# Fitting a minibinder to PTS glucose transporter subunit IIA

A tryptophan, the only one in the target sequence, lies on a strand of PTS glucose transporter subunit IIA from Paenibacillaceae. Around it are histidines, hydrophobic side chains and charged loops, and this surface is the site for a 69-residue helical minibinder.

Target: MFKKSFFSTKRKTEEILISPMTGRVLAMEDVPDPVFSNKKAGLGIAVDPEAGTVVSPVDGELVHLFRTKHALWIRGESGLDILIHIGLDTVYMQGEGFKALAGSGERVKTGQPLSEFSLDLVRKKAVSAITPMFLITPSQIEHAEIELPDRAEMGVTPLMKVKVKPYAGDSVERRGTP

Starting binder: SRERLLAFLREIRRRIERHGIKSPRIRELLEMLEEMAEAGGDNSAVPRTILEFGQELLEEVEEEAEERR

Computed backbone of the complex, before any changes:
């Protein structure tokens, strides 16, 4: 009588991360901030945008839109955690020029607009509009392939393919009754 | 537990202050982690995400402290 086991293995195991922005693509080591360029925040890629729209790179959930609206935490259907950090030092703009198009907890689809921002204002008030997209949970990653085209189109151009490990908690619920 | 996650993040903050680390990116990432911990609610995957991201940040703090010696 245990029907649950028929459905417990359906977690997606690969994610293709589509570019969240339209613009010039940079390797993470070329981001002009040492925390990103030394990959200390995580494995990833960056876009120098030519337009002020951010779209979802995956089907999944917008787990959190940060209060200053300069960053987004997205979880793919595989459970992969993705952070998009719009520009550099944009936290100090305190949300000026940013408009949320989706809310925290909302399910999202690849290419769905999540945020708009004033590119002119970011370039005037922040260090850079260069926007890292990076993976913040190393244990999720079996392996990753990163594409470095010269330019990406939001919602179209694939940038990363990630083979995702099963979440460790998925295997422990068989043990006991609390 | 949320209390343990917050204690972990407070320890990272203490080390940043103790070592005199002024990197605005390191401080911003800690503030983002603190916000993620608050936002996560009852989602069982959130504590692991914060611990792993926080551990990477802690390692960066320690490397920066070593370089300043």
């Amino acid at each position: 009588m245990f029907k649950k086991s028929f459905f417990s293995t359906k977690r997606k195991t690969e994610e293709i991360l589509i570019s969240p922005m339209t613009g010039r693509v940079l390797a993470m080591e070329d981001v002009p901030d040492p925390v990103f360029s030394n990959k200390k925040a995580g494995l990833g890629i960056a876009v120098d945008p030519e337009a002020g729209t951010v779209v979802s790179p995956v089907d999944g959930e917008l787990v959190h839109l940060f209060r200053t609206k300069h960053a987004l935490w997205i979880r793919g259907e595989s459970g992969l955690d993705i952070l998009i950090h719009i520009g550099l030092d944009t936290v100090y703009m305190q949300g000026e020029g940013f408009k949320a198009l989706a809310g925290s907890g909302e399910r999202v689809k690849t290419g769905q607009p999540l945020s708009e921002f004033s590119l002119d204002l970011v370039r005037k008030k922040a260090v850079s509009a260069i926007t890292p997209m990076f993976l913040i949970t190393p244990s999720q990653i079996e392996h990753a392939e990163i594409e470095l085209p010269d330019r990406a189109e939001m919602g179209v151009t694939p940038l990363m393919k990630v083979k995702v490990k099963p979440y460790a908690g998925d295997s422990v619920e068989r043990r006991g009754t609390p | 537990s949320r209390e343990r996650l917050l204690a972990f993040l407070r320890e990272i903050r203490r080390r940043i202050e103790r070592h005199g680390i002024k990197s605005p990116r390191i401080r911003e990432l800690l503030e983002m982690l603190e916000e993620m911990a608050e936002a996560g609610g009852d989602n069982s995957a959130v504590p692991r995400t914060i611990l792993e991201f926080g551990q990477e940040l802690l390692e960066e703090v320690e490397e920066e402290a070593e370089e300043r010696r």

All structures and binding outcomes here are computed, and none has been measured. The binder meets the target through its second and third helices. Each candidate is made from the best design so far, the incumbent, and compared with it.

## L29→Y

Binder L29, on helix 2, only grazes target V35 and A41. What is the expected binding outcome of L29→Y?

Result: Probably much weaker binding. The candidate has no reliable modelled position on the target. Light contact need not mean spare room, and a rigid ring may not fit here. Leucine stays.

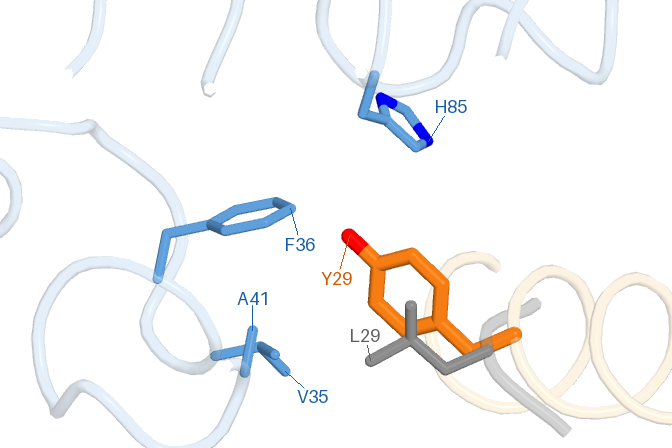
L29→Y near target V35, F36, A41 and H85, with the old side chain gray, the new one orange and target residues blue. Only one of the repeated predictions is pictured each time, with dashes for its possible hydrogen bonds; the text goes by what most predictions agree on, which may be fewer bonds.

## T49→D + E63→I

On helix 3, binder T49 rests against target W73, D81 and I136 and hydrogen-bonds to D81. Binder E63 forms a salt bridge with target K40. What is this pair likely to do to binding?

Result: Likely diminish it. The binder shifts: D49 touches target T137 and hydrogen-bonds to S139, while I63 finds no steady partner. Binder R25, E28 and E52 also lose some packing. Repulsion from target D81 and the lost salt bridge are both plausible causes, and neither mutation is kept.

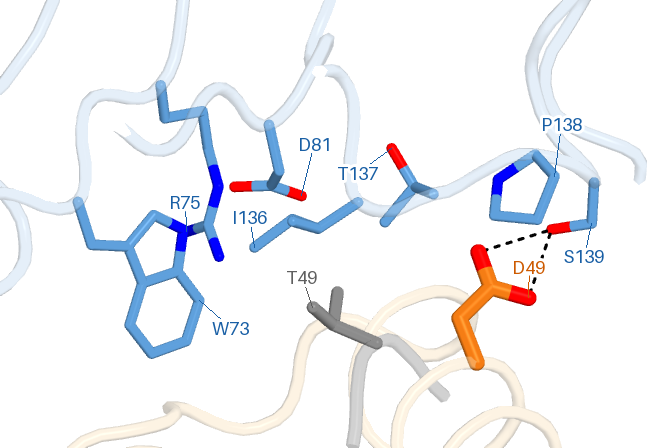
T49→D among target W73, D81, I136, T137 and S139.

## E56→I

Binder E56, on helix 3, lies against target P138. Does E56→I weaken or strengthen the predicted association?

Result: It does neither. I56 keeps the P138 contact and adds one with target K40. Either side chain can apparently supply the carbon surface that the proline needs, and the incumbent stands.

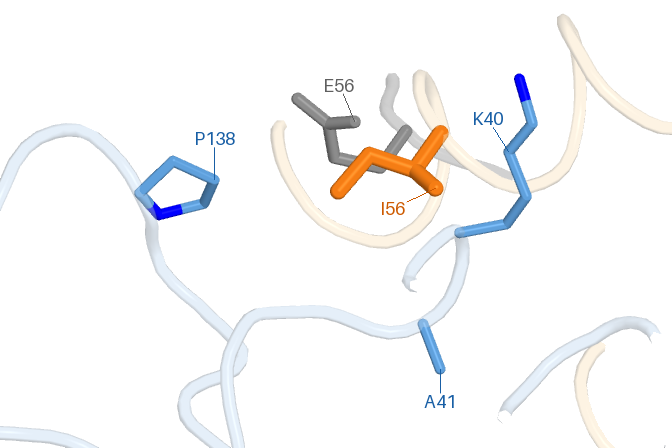
E56→I beside target K40, A41 and P138.

## V46→D

Binder V46, on helix 3, leans on target W73. What does V46→D do to the modelled strength of the complex?

Result: It strengthens it. D46 only brushes target R75, so close contacts explain little, but a negative charge near that arginine may attract it from a distance. This candidate becomes the incumbent.

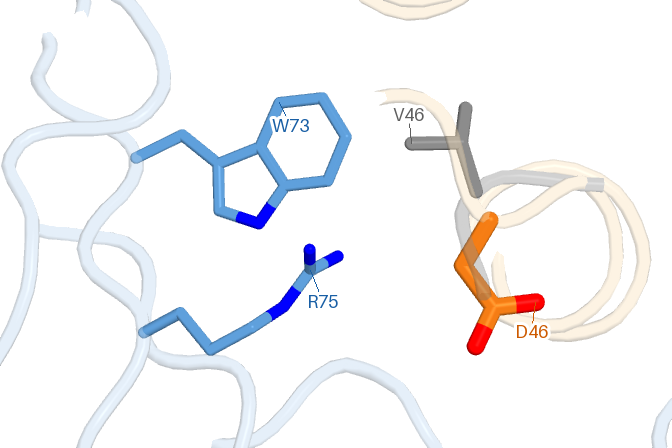
V46→D near target W73 and R75.

## E28→R

Binder E28, on helix 2, hydrogen-bonds to target H70 and H85 and presses against H85 and V91. Does E28→R raise predicted binding?

Result: It doesn't; it lowers it sharply, leaving no dependable bound arrangement. Glutamate can accept hydrogen bonds from the histidines, whereas arginine is a longer, positively charged donor that probably cannot take its place. The mutation is dropped.

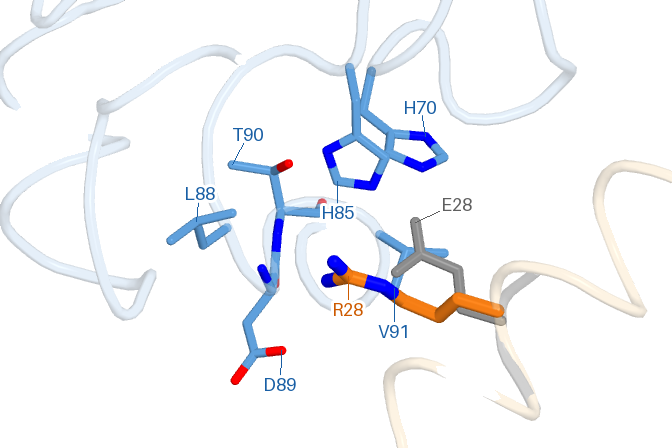
E28→R laid onto the earlier pose, near target H70, H85, D89 and V91.

## P24→S + E35→Q

On helix 2, binder P24 just reaches target Y92. Binder E35 lies against target H64, F66 and R67, with hydrogen bonds to H64 and the R67 backbone and a salt bridge to R67. Should we expect a better or a worse binder from this pair?

Result: A much worse binder is predicted, with no trustworthy placement. Glutamine gives up the charge that pairs with R67, and serine may loosen the start of the helix. Either could be responsible, and both are discarded.

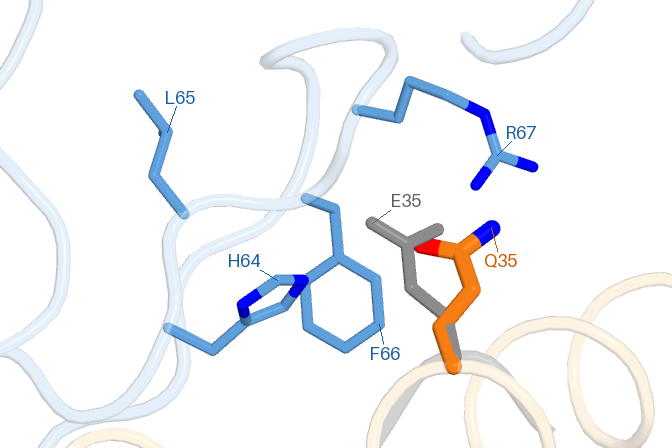
E35→Q laid onto the earlier pose, beside target H64, F66 and R67.

## R48→Y

Binder R48, on helix 3, touches target D170. What binding outcome should we expect from R48→Y?

Result: Probably greatly diminished binding, as the modelled complex becomes uncertain. The modest original contact hardly explains so large a loss, though a stiff ring may be awkward where a flexible chain fits. Arginine remains.

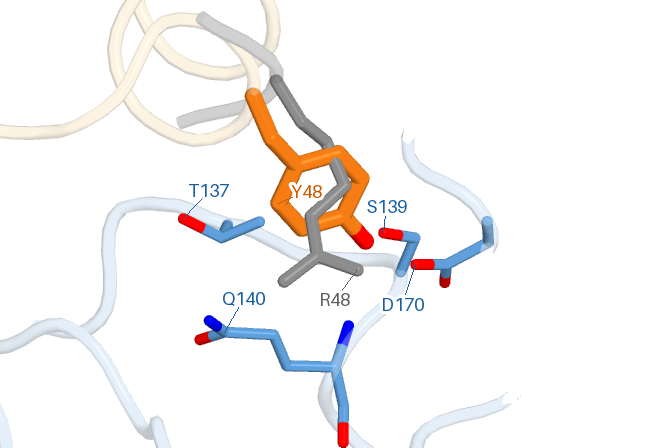
R48→Y laid onto the earlier pose, near target T137, S139, Q140 and D170.

## M36→F

Binder M36, on helix 2, nestles against target F66 and W73. What is M36→F likely to do to binding?

Result: Likely diminish it severely. No convincing complex emerges. Aromatic neighbours might seem to invite another ring, but methionine can bend into gaps that phenylalanine probably cannot. The incumbent is unchanged.

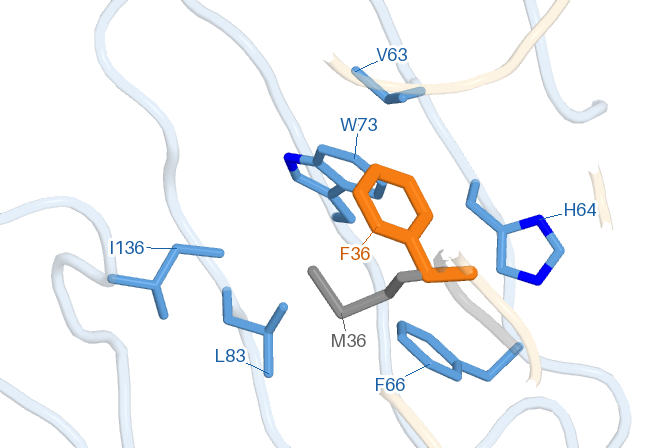
M36→F laid onto the earlier pose, among target H64, F66, W73 and L83.

## L29→F

Binder L29 still makes only glancing contact with target V35 and A41. Does L29→F weaken or strengthen the computed association?

Result: It weakens it greatly, and the binder again has no secure placement. Phenylalanine lacks tyrosine's hydroxyl yet fares similarly, which points to the ring's bulk or shape as the trouble. Leucine is retained.

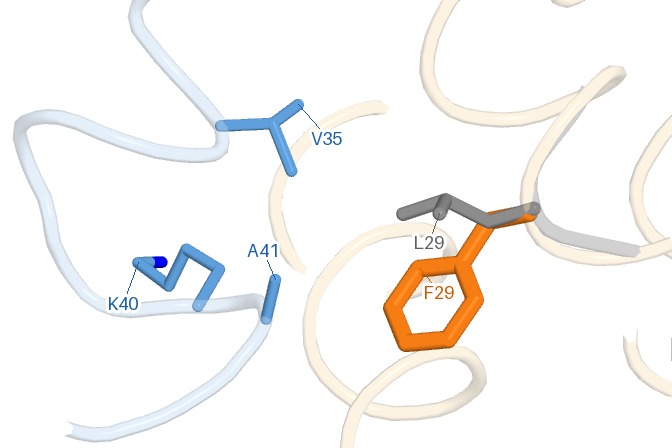
L29→F laid onto the earlier pose, near target V35, K40 and A41.

## A39→E + A45→E

Binder A39, on helix 2, touches target H64. Binder A45, on helix 3, has no steady target contact in the incumbent. What does this pair do to the predicted strength of the complex?

Result: It strengthens it. E39 keeps the H64 contact, and E45 forms salt bridges with target R11 and R75. Those bridges are an appealing explanation, since glutamate reaches charges that alanine cannot, but neither mutation is tested alone. Both enter the new incumbent.

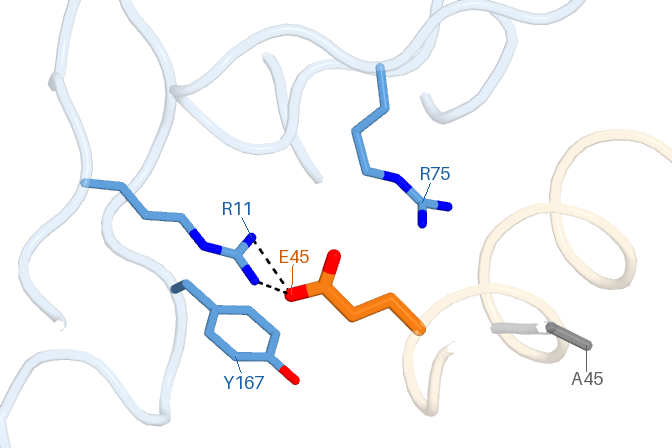
A45→E near target R11, R75 and Y167, with the old binder laid onto the new pose.

## I50→D

Binder I50, on helix 3, sits against target W73. Is I50→D expected to raise binding?

Result: No; predicted binding falls steeply, and the binder's position becomes unreliable. Aspartate suits position 46, a helical turn away, but here it probably strips hydrophobic cover from the tryptophan and buries a charge without a partner. Isoleucine stays.

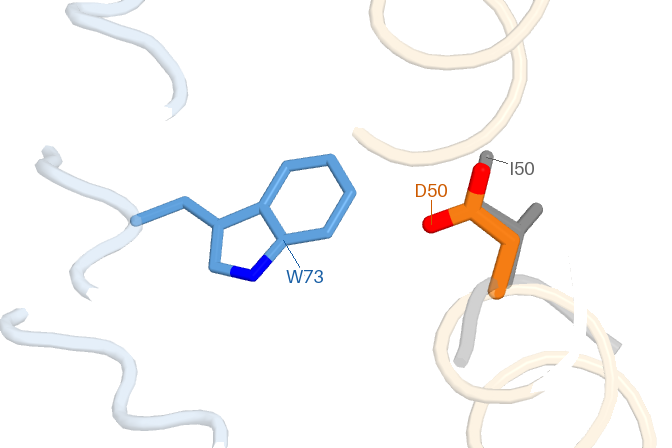
I50→D laid onto the earlier pose, beside target W73.

## F53→Y

Binder F53, on helix 3, fits against target L83, F134 and I136. Does F53→Y make a better or a worse binder in the model?

Result: A far worse one, with no well-defined complex. The only addition is a hydroxyl, which may lack both room and a hydrogen-bond partner among these hydrophobic side chains. The candidate is set aside.

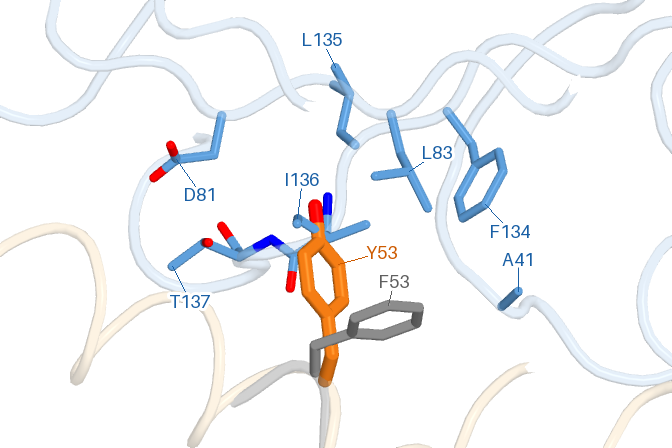
F53→Y laid onto the earlier pose, among target D81, L83, F134 and I136.

## P47→A

Binder P47, on helix 3, makes no lasting contact with the target. What is the expected binding outcome of P47→A?

Result: Probably improved binding. A47 has no steady target contact either, but binder E45 now packs against target R75, and binder T49 against target T137. Removing the proline may let the helix settle and seat its neighbours better. This candidate is the new incumbent.

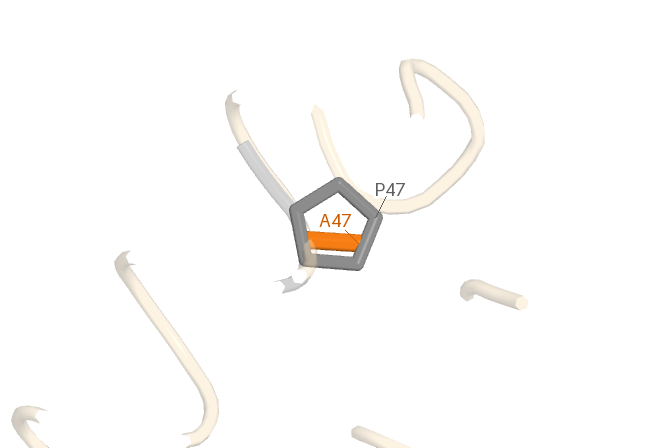
P47→A, with no target residue close enough to draw.

## E38→D + R48→E

Binder E38, on helix 2, has no steady target partner, and binder R48 now only skims target Y167 and A168. What is this pair likely to do to binding?

Result: Likely nothing. D38 stays out of contact, while E48 touches and hydrogen-bonds to Y167. Binder E35 loses its salt bridge with target R67, so gain and loss may cancel. Position 48 evidently need not be positive, which suggests that tyrosine's difficulty is more than lost charge. Neither mutation is carried forward.

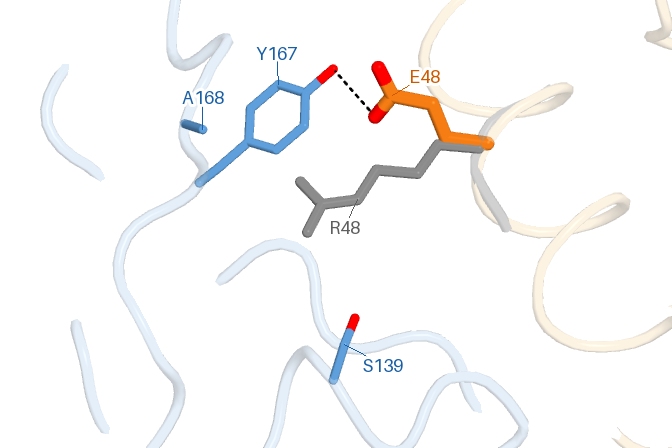
R48→E near target S139, Y167 and A168.

## E28→T

Binder E28 still hydrogen-bonds to target H70 and H85 and lies against V91. Does E28→T weaken or strengthen the predicted association?

Result: It weakens it greatly. The binder adopts a different pose, with T28 against target F66, L83 and H85 and the histidine hydrogen bonds gone. Threonine, short and neutral, probably cannot anchor the helix as glutamate does. E28 remains.

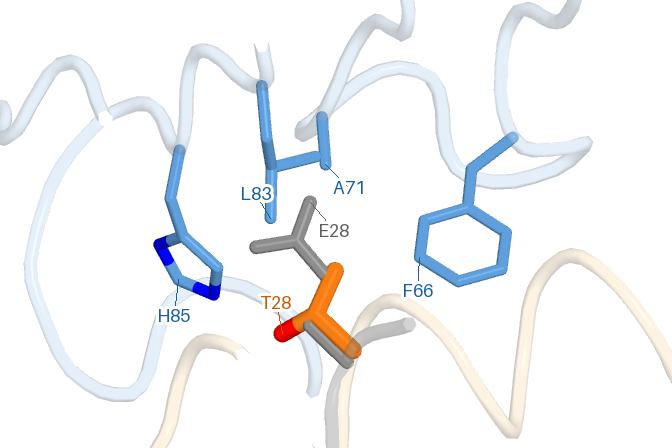
E28→T near target F66, A71, L83 and H85, with the old binder laid onto the new pose.

## F8→Q

Binder F8 sits on helix 1, without steady target contact. What does F8→Q do to the modelled strength of the complex?

Result: Nothing notable. Q8 also stays clear of the target. Binder I26 gains contact with target V35, and binder E64 replaces E63 in the salt bridge with target K40. The interface seems to absorb these adjustments, though that says little about the binder's own stability. The incumbent stands.

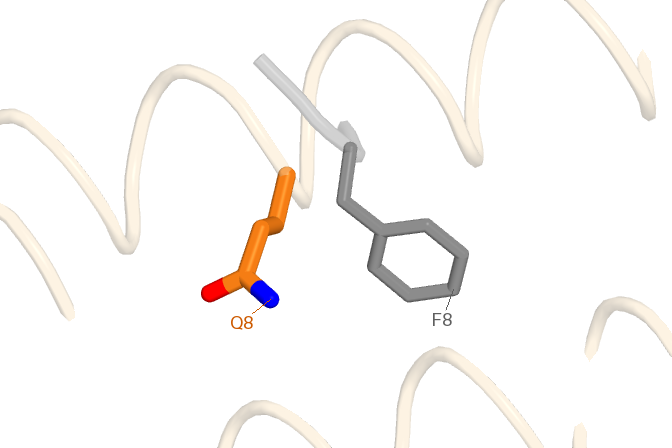
F8→Q, with no target residue near enough to be shown.

## E28→S

Binder E28, with its hydrogen bonds to target H70 and H85 and its contact with V91, now gives way to serine. Does E28→S raise predicted binding?

Result: It doesn't; it lowers it by a wide margin. S28 scarcely reaches those residues. Binder P24 and M32 gain contact with target Y92 and H70 respectively, while binder E60 loses target K40. With arginine, threonine and serine all faring badly, the site appears to need glutamate's combination of reach and negative charge. The mutation is discarded.

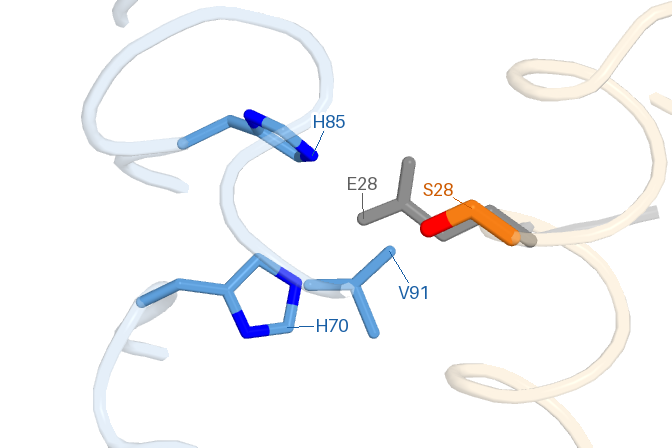
E28→S beside target H70, H85 and V91.

## T49→A

Binder T49 contacts target W73, D81, I136 and T137 and hydrogen-bonds to D81. Should T49→A give a better or a worse binder?

Result: Neither; predicted binding stays comparable. A49 still touches W73 and D81, and binder S44 gains a hydrogen bond to target Y167. The threonine's hydrogen bond seems dispensable, so its loss alone is unlikely to explain the outcome of T49→D + E63→I. The incumbent keeps threonine.

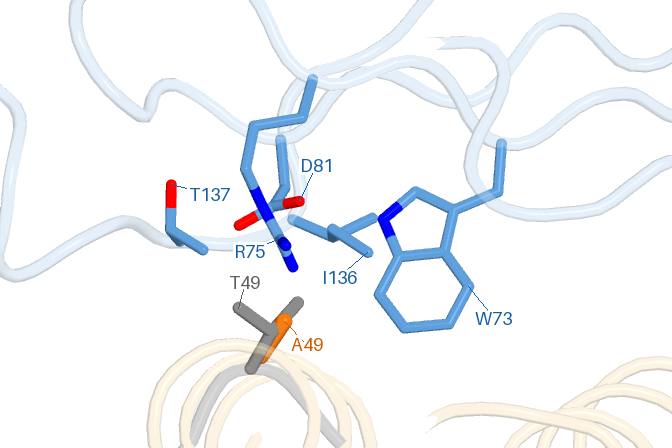
T49→A among target W73, D81, I136 and T137.

## What this target wants from a binder

The best design carries A39→E + A45→E + V46→D + P47→A. It is predicted to bind far better than the starting binder, with a confidently modelled interface.

Final binder: SRERLLAFLREIRRRIERHGIKSPRIRELLEMLEEMAEEGGDNSEDARTILEFGQELLEEVEEEAEERR

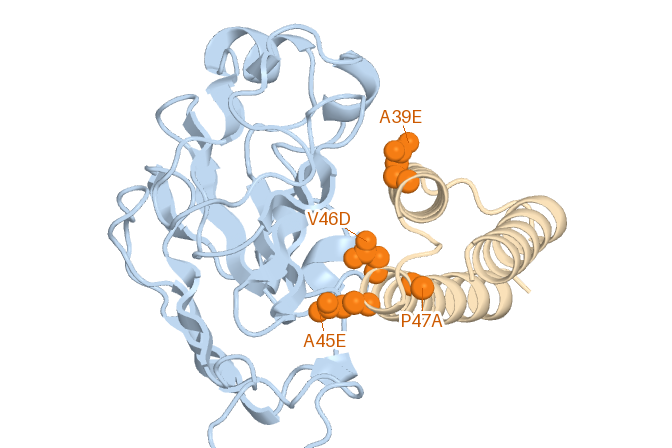
The final complex, with the target pale blue, the binder pale orange and the side chains that differ from the start as orange spheres.

The predictions favor a glutamate at binder position 28, reaching target H70 and H85, beside a closely fitted hydrophobic centre. There they favor flexible M36 against target F66 and W73, aliphatic I50 against W73, and F53 against L83 and I136, with leucine kept at 29. Binder M32, R25 and E52 also carry the modelled interface, though none is mutated. M32 covers target F66, L83 and H85, R25 pairs with D33 and D89, and E52 hydrogen-bonds to S139.

At the rim, the predictions favor acidic side chains facing the target's arginines. In the final model, binder E45 pairs with target R11 and R75, D46 with both R75's charge and W73's ring, and E35 with R67. E39 rests on target H64, though the separate contributions of E35, E39 and E45 are unknown. Alanine is preferred to proline at 47, while binder positions 8, 49 and 56 tolerate glutamine, alanine and isoleucine respectively.

The predictions argue against aromatic rings at 29 and 36, tyrosine at 48 or 53, aspartate at 50, and short or positive replacements at 28. They favor preserving the fit of the centre and adding charge where the target offers a partner.